# Mutations in a nanobody directed at a VOC domain-containing protein

The target is a VOC domain-containing protein from Verrucomicrobiae.

Target sequence: MQEFNHVGIPTTFEREGETYLEDAKLYITDFANHPYKIEWLRFEEDSPMPEILKTTAHVAYMVDDLEKAMEGKQTLLEPFEPMEGLRVAFILDDGAPVEFMQEI

Starting nanobody: QVQLVESGGGLVQAGGSLRLSCAASGRTIKFYIMGWFRQAPGKEREFVAAISMRGKRTYYADSVKGRFTISRDNAKNTVYLQMNSLKPEDTAVYYCAALSLEYLSPYEPSSYNYWGQGTQVTVSS

Predicted starting complex, target first:
Amino acid sequence: MQEFNHVGIPTTFEREGETYLEDAKLYITDFANHPYKIEWLRFEEDSPMPEILKTTAHVAYMVDDLEKAMEGKQTLLEPFEPMEGLRVAFILDDGAPVEFMQEI
Amino acid sequence: QVQLVESGGGLVQAGGSLRLSCAASGRTIKFYIMGWFRQAPGKEREFVAAISMRGKRTYYADSVKGRFTISRDNAKNTVYLQMNSLKPEDTAVYYCAALSLEYLSPYEPSSYNYWGQGTQVTVSS
């Protein structure tokens, strides 16, 4: 089952309420409190994240089975654990980045 | 903006039980990792428990494992902390907190964006 979580939109514009993610060299905003669930993403120049994510919006979904959600799709980022208890991966669907998130 | 209100605190004898509730309003909690923290007089605020957005993962401080249970009911927009086998050292103000960002540590108070005002739990010997 897939459940919409947020839309990540890259920006160069600083906003109030940004939180810095040191490992990704990226400032993010509180999508849960946004009426349209937008997470603004302000990347530092040397962020290790793929370039397409720095320039293109992505949609994120919670899924029950990450490998099943990725099946037959072009992988952008292989599964990783950004925090304890959460697995995340990114795919490209006809060039559009999509994020899948699985609680474990 | 999400607002959090704790309830269920009080005075209880050692070995007893209490159930804390955290009622949320303004936003649905289904998009938040939810946590409980506590602060005793003269001490730093410390992590107690947290629960993932869908509730599939729970996190506990070692000092409360096996005695406390965190749960959530997203339909009622409420988070609970069932506290069993209470000890005098559990005496503290208990705070509910919400973490909107999935890439931050659920154990750290600095990860949490929104906080309730707290409810007092006092465990007498």

All structures and effects on binding here are computed estimates, not measurements.

(1) On this prediction, p.Met53Ala/p.Lys56Asn would make binding weaker than in the starting design, which remains the baseline. Both binder positions, in CDR2, keep their backbone hydrogen bonds to target Glu103, and Asn56 rests against it as the lysine did. These contacts do not explain the loss.

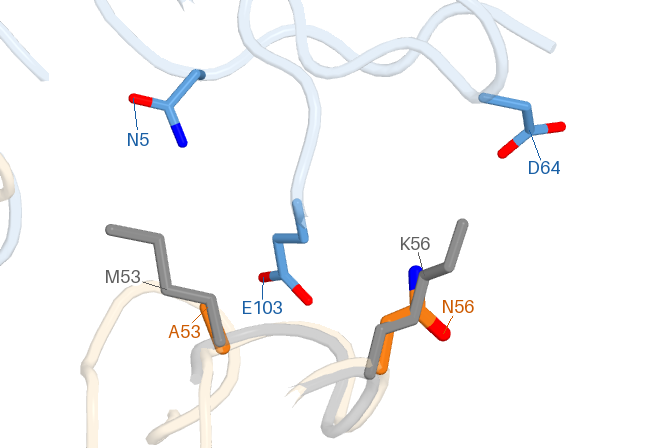
Mutations p.Met53Ala/p.Lys56Asn, old side chains gray and new ones orange, with target Asn5, Asp64 and Glu103 in blue. Only one of the repeated predictions is pictured each time, with dashes for its possible hydrogen bonds; the text goes by what most predictions agree on, which may be fewer bonds.

(2) The p.Met53Asn/p.Lys56His/p.Tyr59Arg mutant is predicted to perform far worse than the baseline. Originally, binder Met53 and Lys56 hydrogen-bond to target Glu103, while binder Tyr59 lies against target Glu84 and bonds to its backbone. The mutant cannot be placed reliably, so its contacts are unknown.

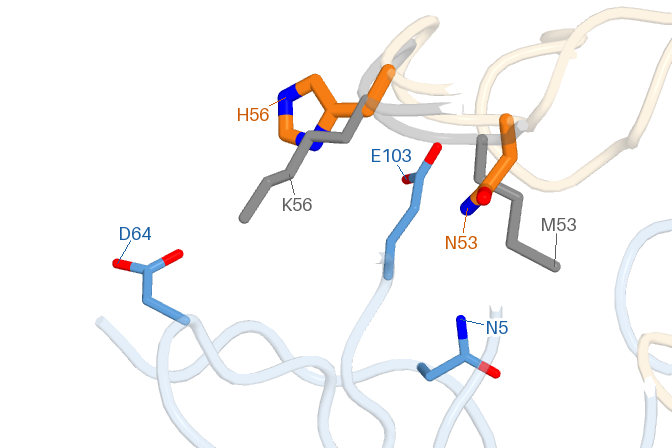
Mutations p.Met53Asn/p.Lys56His with target Asn5, Asp64 and Glu103.

(3) Binding is modelled for p.Arg57Ser/p.Leu104Asp, which hurts it severely. In CDR2, Ser57 gives up the arginine's salt bridge to target Glu84. In CDR3, Asp104 loses the leucine's packing against target Thr19 and Leu21, a patch probably ill suited to a carboxylate. Either mutation could be responsible.

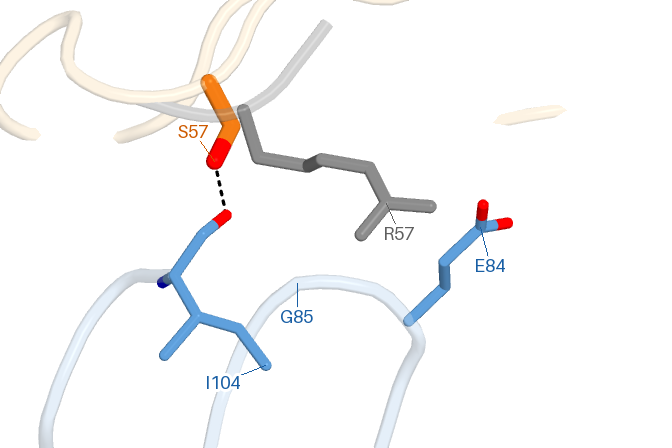
Mutation p.Arg57Ser with target Glu84, Gly85 and Ile104.

(4) The combination p.Arg27Lys/p.Gly55Ser/p.Arg57Ser is expected to be a major setback. It alters CDR1 Arg27, which hydrogen-bonds to target Asn33, and CDR2 Gly55, which grazes target Glu103, and again removes the arginine paired with target Glu84. No dependable binding mode emerges to show which change matters.

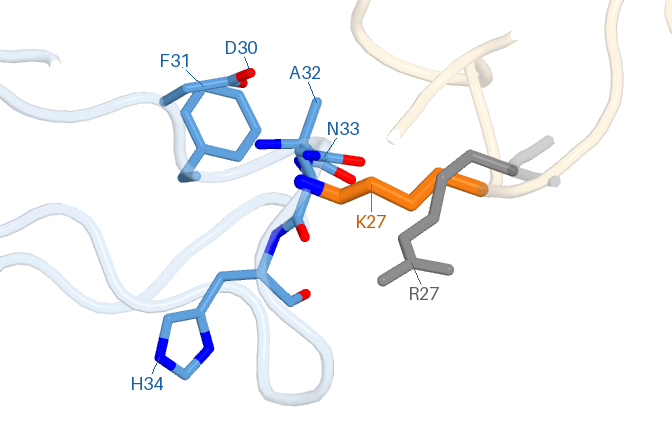
Mutation p.Arg27Lys, superimposed on the baseline pose, with target Asp30 through His34.

(5) On this prediction, p.Tyr103Glu would make binding much weaker. Binder Tyr103, in CDR3, sits against target Leu21 and Pro82 and hydrogen-bonds to target Glu99. The mutant's position is uncertain, but glutamate presumably sacrifices the ring's packing while bringing negative charge toward an acidic partner.

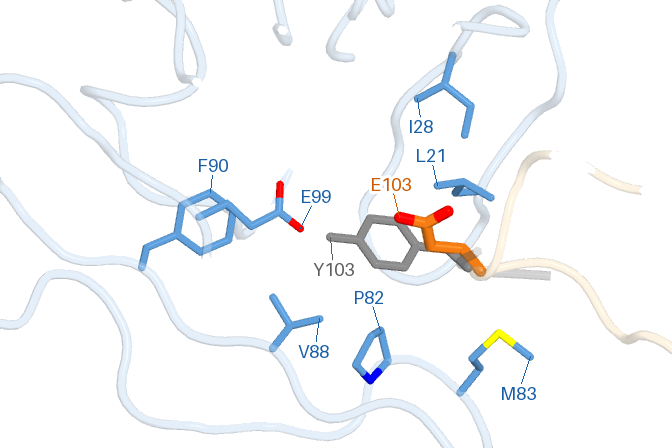
Mutation p.Tyr103Glu with target Leu21, Pro82 and Glu99.

(6) Against the target, p.Arg54Ser is computed to perform far worse than the baseline. Binder Arg54, in CDR2, forms salt bridges with target Glu3 and Asp64 and lies along target Met62 and Glu103. A short, neutral serine can hardly replace these interactions, which may explain why no convincing complex is found.

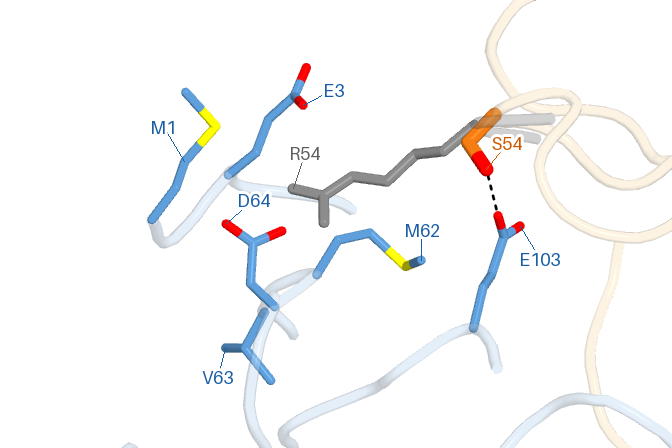
Mutation p.Arg54Ser with target Glu3, Met62, Asp64 and Glu103.

(7) Binding is computed for p.Arg54Gly/p.Lys56Arg/p.Glu102Tyr, which greatly impairs it. The tyrosine removes a CDR3 charge close to target Glu39 and Glu99, but the mutant has no reliable placement. Given mutant 6, losing binder Arg54 plausibly suffices to explain the result.

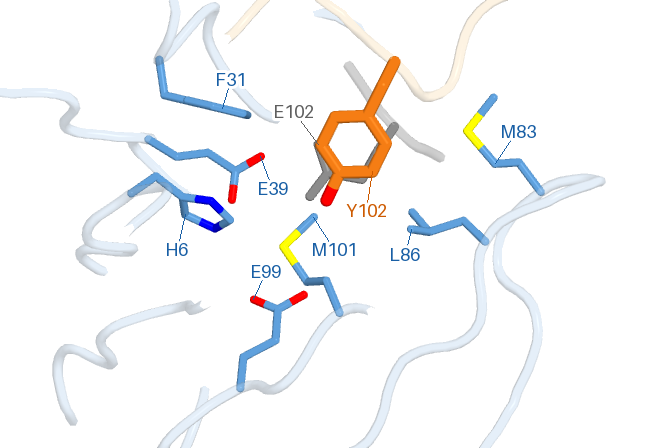
Mutation p.Glu102Tyr with target Glu39, Leu86, Glu99 and Met101.

(8) The pair p.Arg57Leu/p.Leu101Asn is a predicted improvement and becomes the baseline. Binder Leu57 trades the salt bridge to target Glu84 for packing across target Gly85, Leu86 and Glu103. In CDR3, Asn101 leaves target Thr19, stays against Ile28 and adds a hydrogen bond to target Glu39, which leucine's side chain cannot offer. Binder Tyr103 also reaches target Phe80. The salt bridge thus appears replaceable, although neither mutation can be credited alone.

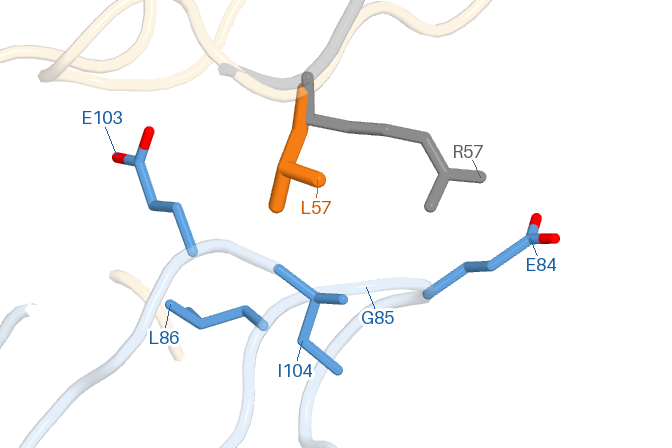
Mutation p.Arg57Leu with target Glu84, Gly85, Leu86 and Glu103.

(9) On this prediction, p.Tyr32Ala/p.Ser52Lys would weaken binding sharply. Removing the CDR1 tyrosine ends its packing against target Ala32. Binder Lys52 replaces the serine's hydrogen bond to target Glu103 with a salt bridge, but the nanobody shifts and loses hydrogen bonds to target Asn33. The new charge pair apparently cannot offset the disruption.

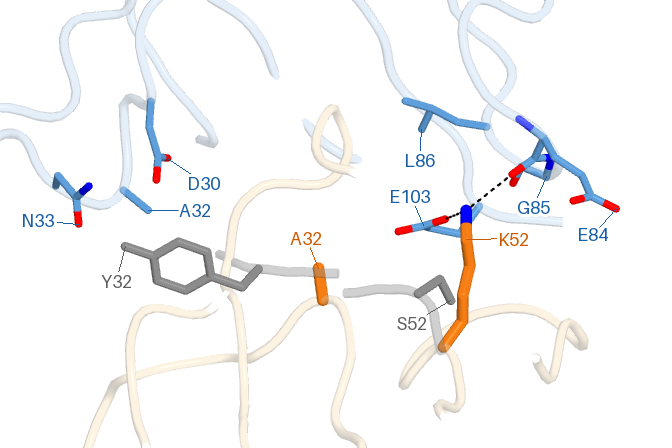
Mutations p.Tyr32Ala/p.Ser52Lys with target Ala32, Asn33, Glu84 and Glu103.

(10) The p.Lys56His/p.Tyr114Phe mutant is predicted to perform worse than the baseline. Binder His56 lacks the lysine's hydrogen bond to the backbone of target Glu103. In CDR3, Phe114 has no hydroxyl to bond with target Asp30 and touches target Asn33 instead. Either lost bond may contribute.

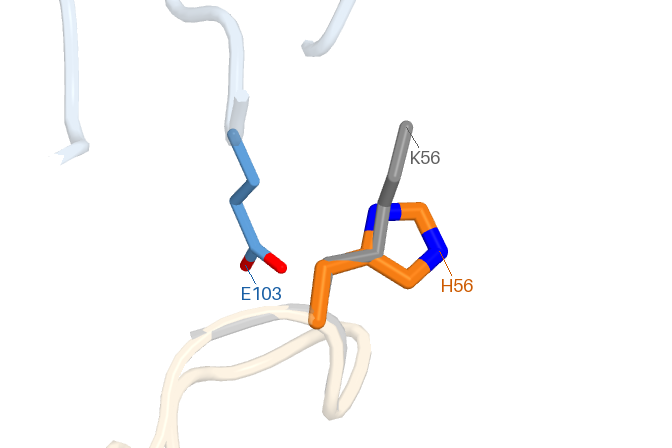
Mutation p.Lys56His with target Glu103.

(11) Binding is modelled for p.Tyr103Ile/p.Tyr114Asn, which hurts it badly. In the baseline, these tyrosines combine ring packing with hydrogen bonds to target Glu99 and Asp30, respectively. No trustworthy complex results, which agrees with the sensitivity of binder position 103 in mutant 5.

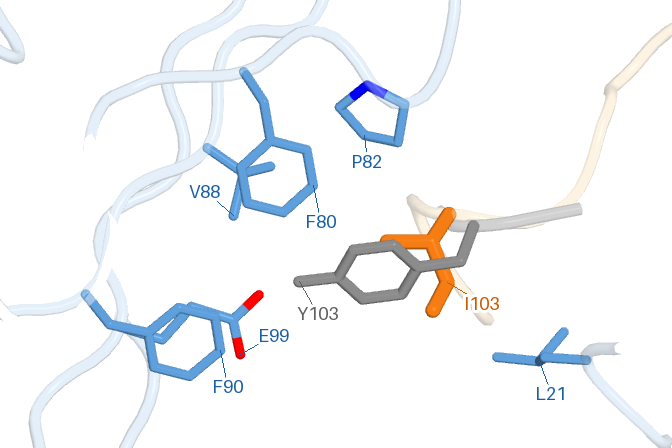
Mutation p.Tyr103Ile with target Leu21, Phe80, Pro82 and Glu99.

(12) The combination p.Tyr32His/p.Lys56Arg/p.Tyr59Met is expected to be a large setback. Binder His32 still meets target Ala32, but binder Arg56 loses the bond to the backbone of target Glu103. Binder Met59 only brushes target Met83, whereas tyrosine packed against Met83 and Glu84 and bonded to the latter's backbone. These CDR2 losses are a possible cause.

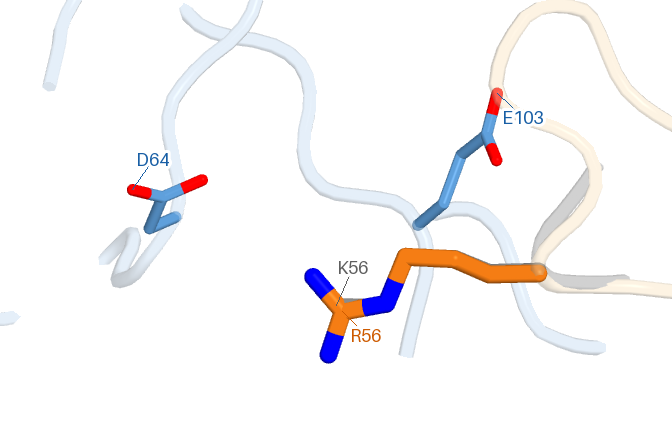
Mutation p.Lys56Arg with target Asp64 and Glu103.

(13) On this prediction, p.Arg27Tyr/p.Tyr59Val/p.Glu102Phe would make binding weaker. Binder Tyr27 exchanges hydrogen bonds to target Asn33 for one to the backbone of target Ala32, plus nearby packing. Binder Phe102 removes a charge conflict and adds contact with target Phe31 and Met83. However, binder Val59 scarcely reaches target Glu84, and losing that tyrosine may outweigh the gains.

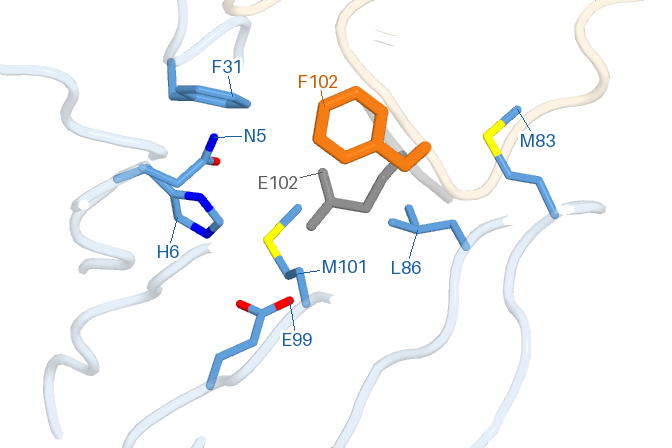
Mutation p.Glu102Phe with target Phe31, Met83, Leu86 and Met101.

(14) Against the target, p.Ser52Thr is predicted to perform better than the baseline and is carried forward. Like serine, binder Thr52 touches and hydrogen-bonds to target Glu103. Binder Tyr32 gains a hydrogen bond to target Asp30, and binder Met53 and Asn101 now meet target Met62 and Leu21, respectively. The added methyl group may settle CDR2 while preserving the hydroxyl's role.

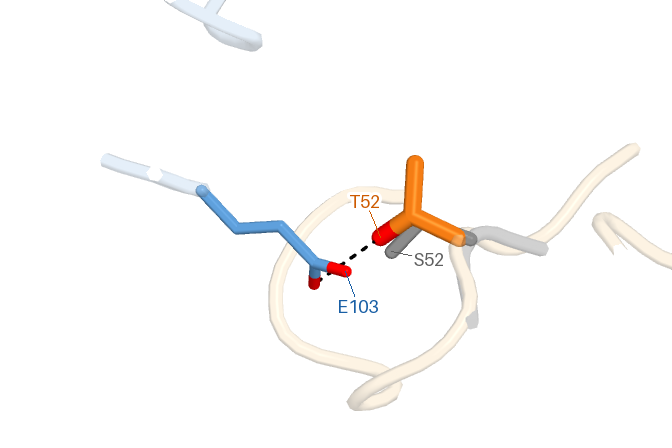
Mutation p.Ser52Thr with target Glu103.

(15) Binding is computed for p.Glu102Pro, which neither helps nor hurts appreciably, so the baseline stands. Binder Glu102 packs against target Leu86 and Met101 but lies near the like-charged target Glu99. Proline removes the charge and makes only glancing contacts, so the two effects may cancel.

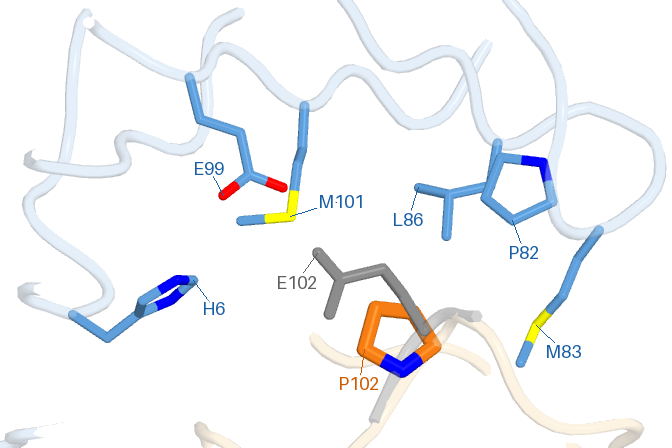
Mutation p.Glu102Pro with target Leu86, Glu99 and Met101.

(16) The combination p.Leu99Thr/p.Ser100His/p.Leu104Tyr is predicted to be a major setback. Binder position 99 has no stable target contact before or after. Binder His100 replaces a hydrogen bond to target Asp30 with packing against target Ile28, Asp30 and Phe31. Binder Tyr104 keeps the leucine's contacts and adds bonds to the backbone of target Tyr20 and Leu21. The contacts do not readily explain so large a drop.

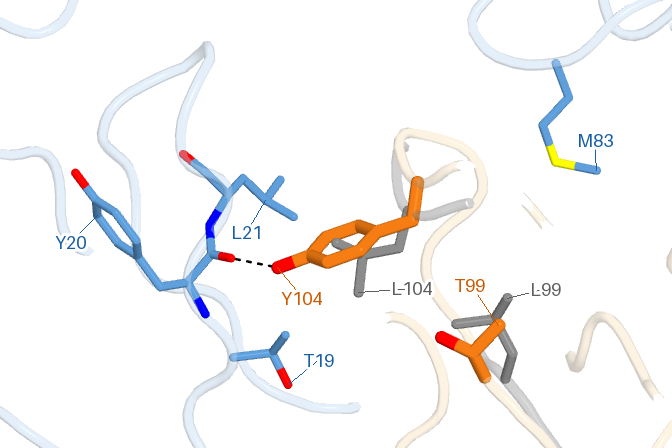
Mutations p.Leu99Thr/p.Leu104Tyr with target Thr19, Tyr20 and Leu21.

(17) On this prediction, p.Glu102Pro/p.Pro106Leu/p.Tyr114Lys would make binding stronger, and all three are retained. Binder Pro102 rests against target Leu86 with no charge to repel target Glu99. Binder Leu106 meets target Met83, as proline did, and binder Lys114 trades the tyrosine's contacts with target Asp30 for packing against Asn33. Because p.Glu102Pro alone is neutral, the gain probably requires at least one of its companions, perhaps through a better hydrophobic fit at target Met83.

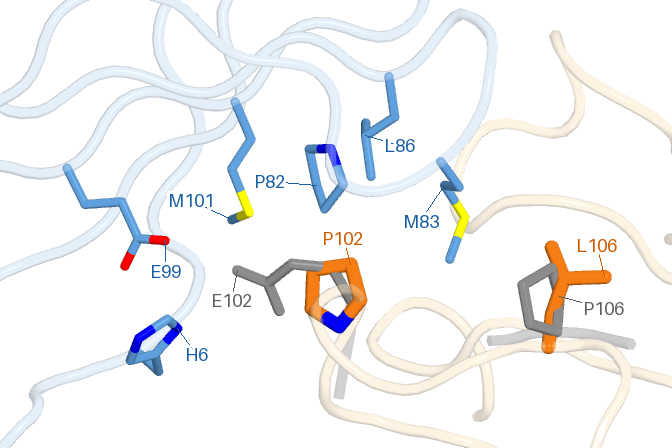
Mutations p.Glu102Pro/p.Pro106Leu with target Met83, Leu86 and Glu99.

The best design is mutant 17, which carries p.Ser52Thr/p.Arg57Leu/p.Leu101Asn/p.Glu102Pro/p.Pro106Leu/p.Tyr114Lys. It is predicted to bind far better than the starting nanobody, and its interface is modelled with confidence.

Final sequence: QVQLVESGGGLVQAGGSLRLSCAASGRTIKFYIMGWFRQAPGKEREFVAAITMRGKLTYYADSVKGRFTISRDNAKNTVYLQMNSLKPEDTAVYYCAALSNPYLSLYEPSSYNKWGQGTQVTVSS

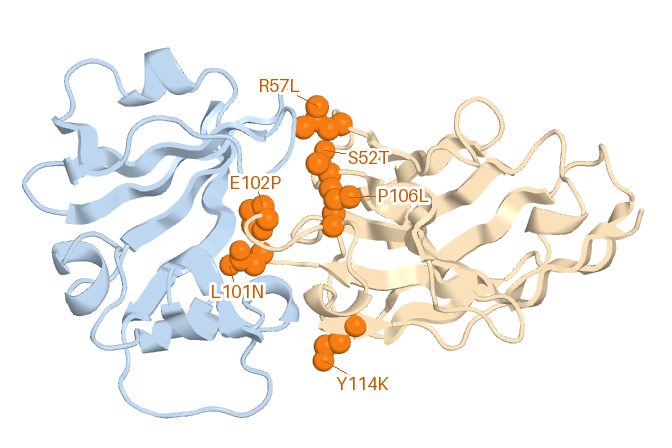
The final complex, with the target pale blue, the binder pale orange and side chains that differ from the start as orange spheres.

The predictions favor a binder that meets this target's acidic residues with positive charge or hydrogen-bond donors while covering the nonpolar patches between them. Single mutations give the clearest support for binder Arg54, which bridges target Glu3 and Asp64, and binder Tyr103, which combines aromatic packing with a bond to target Glu99. They also favor threonine over serine at binder position 52, beside target Glu103.

Evidence from combined mutations is less direct. It favors keeping binder Lys56 and Tyr59, which bond to the target backbone, along with binder Tyr32, Ser100 and Leu104. It also supports binder Leu57 paired with Asn101, and Pro102 together with Leu106 and Lys114. The predictions disfavor acidic side chains at binder position 103 and possibly 104, short ones at 54, and combinations that remove Tyr59. Added contacts alone are a poor guide, since several mutants gain them and are still predicted to bind more weakly.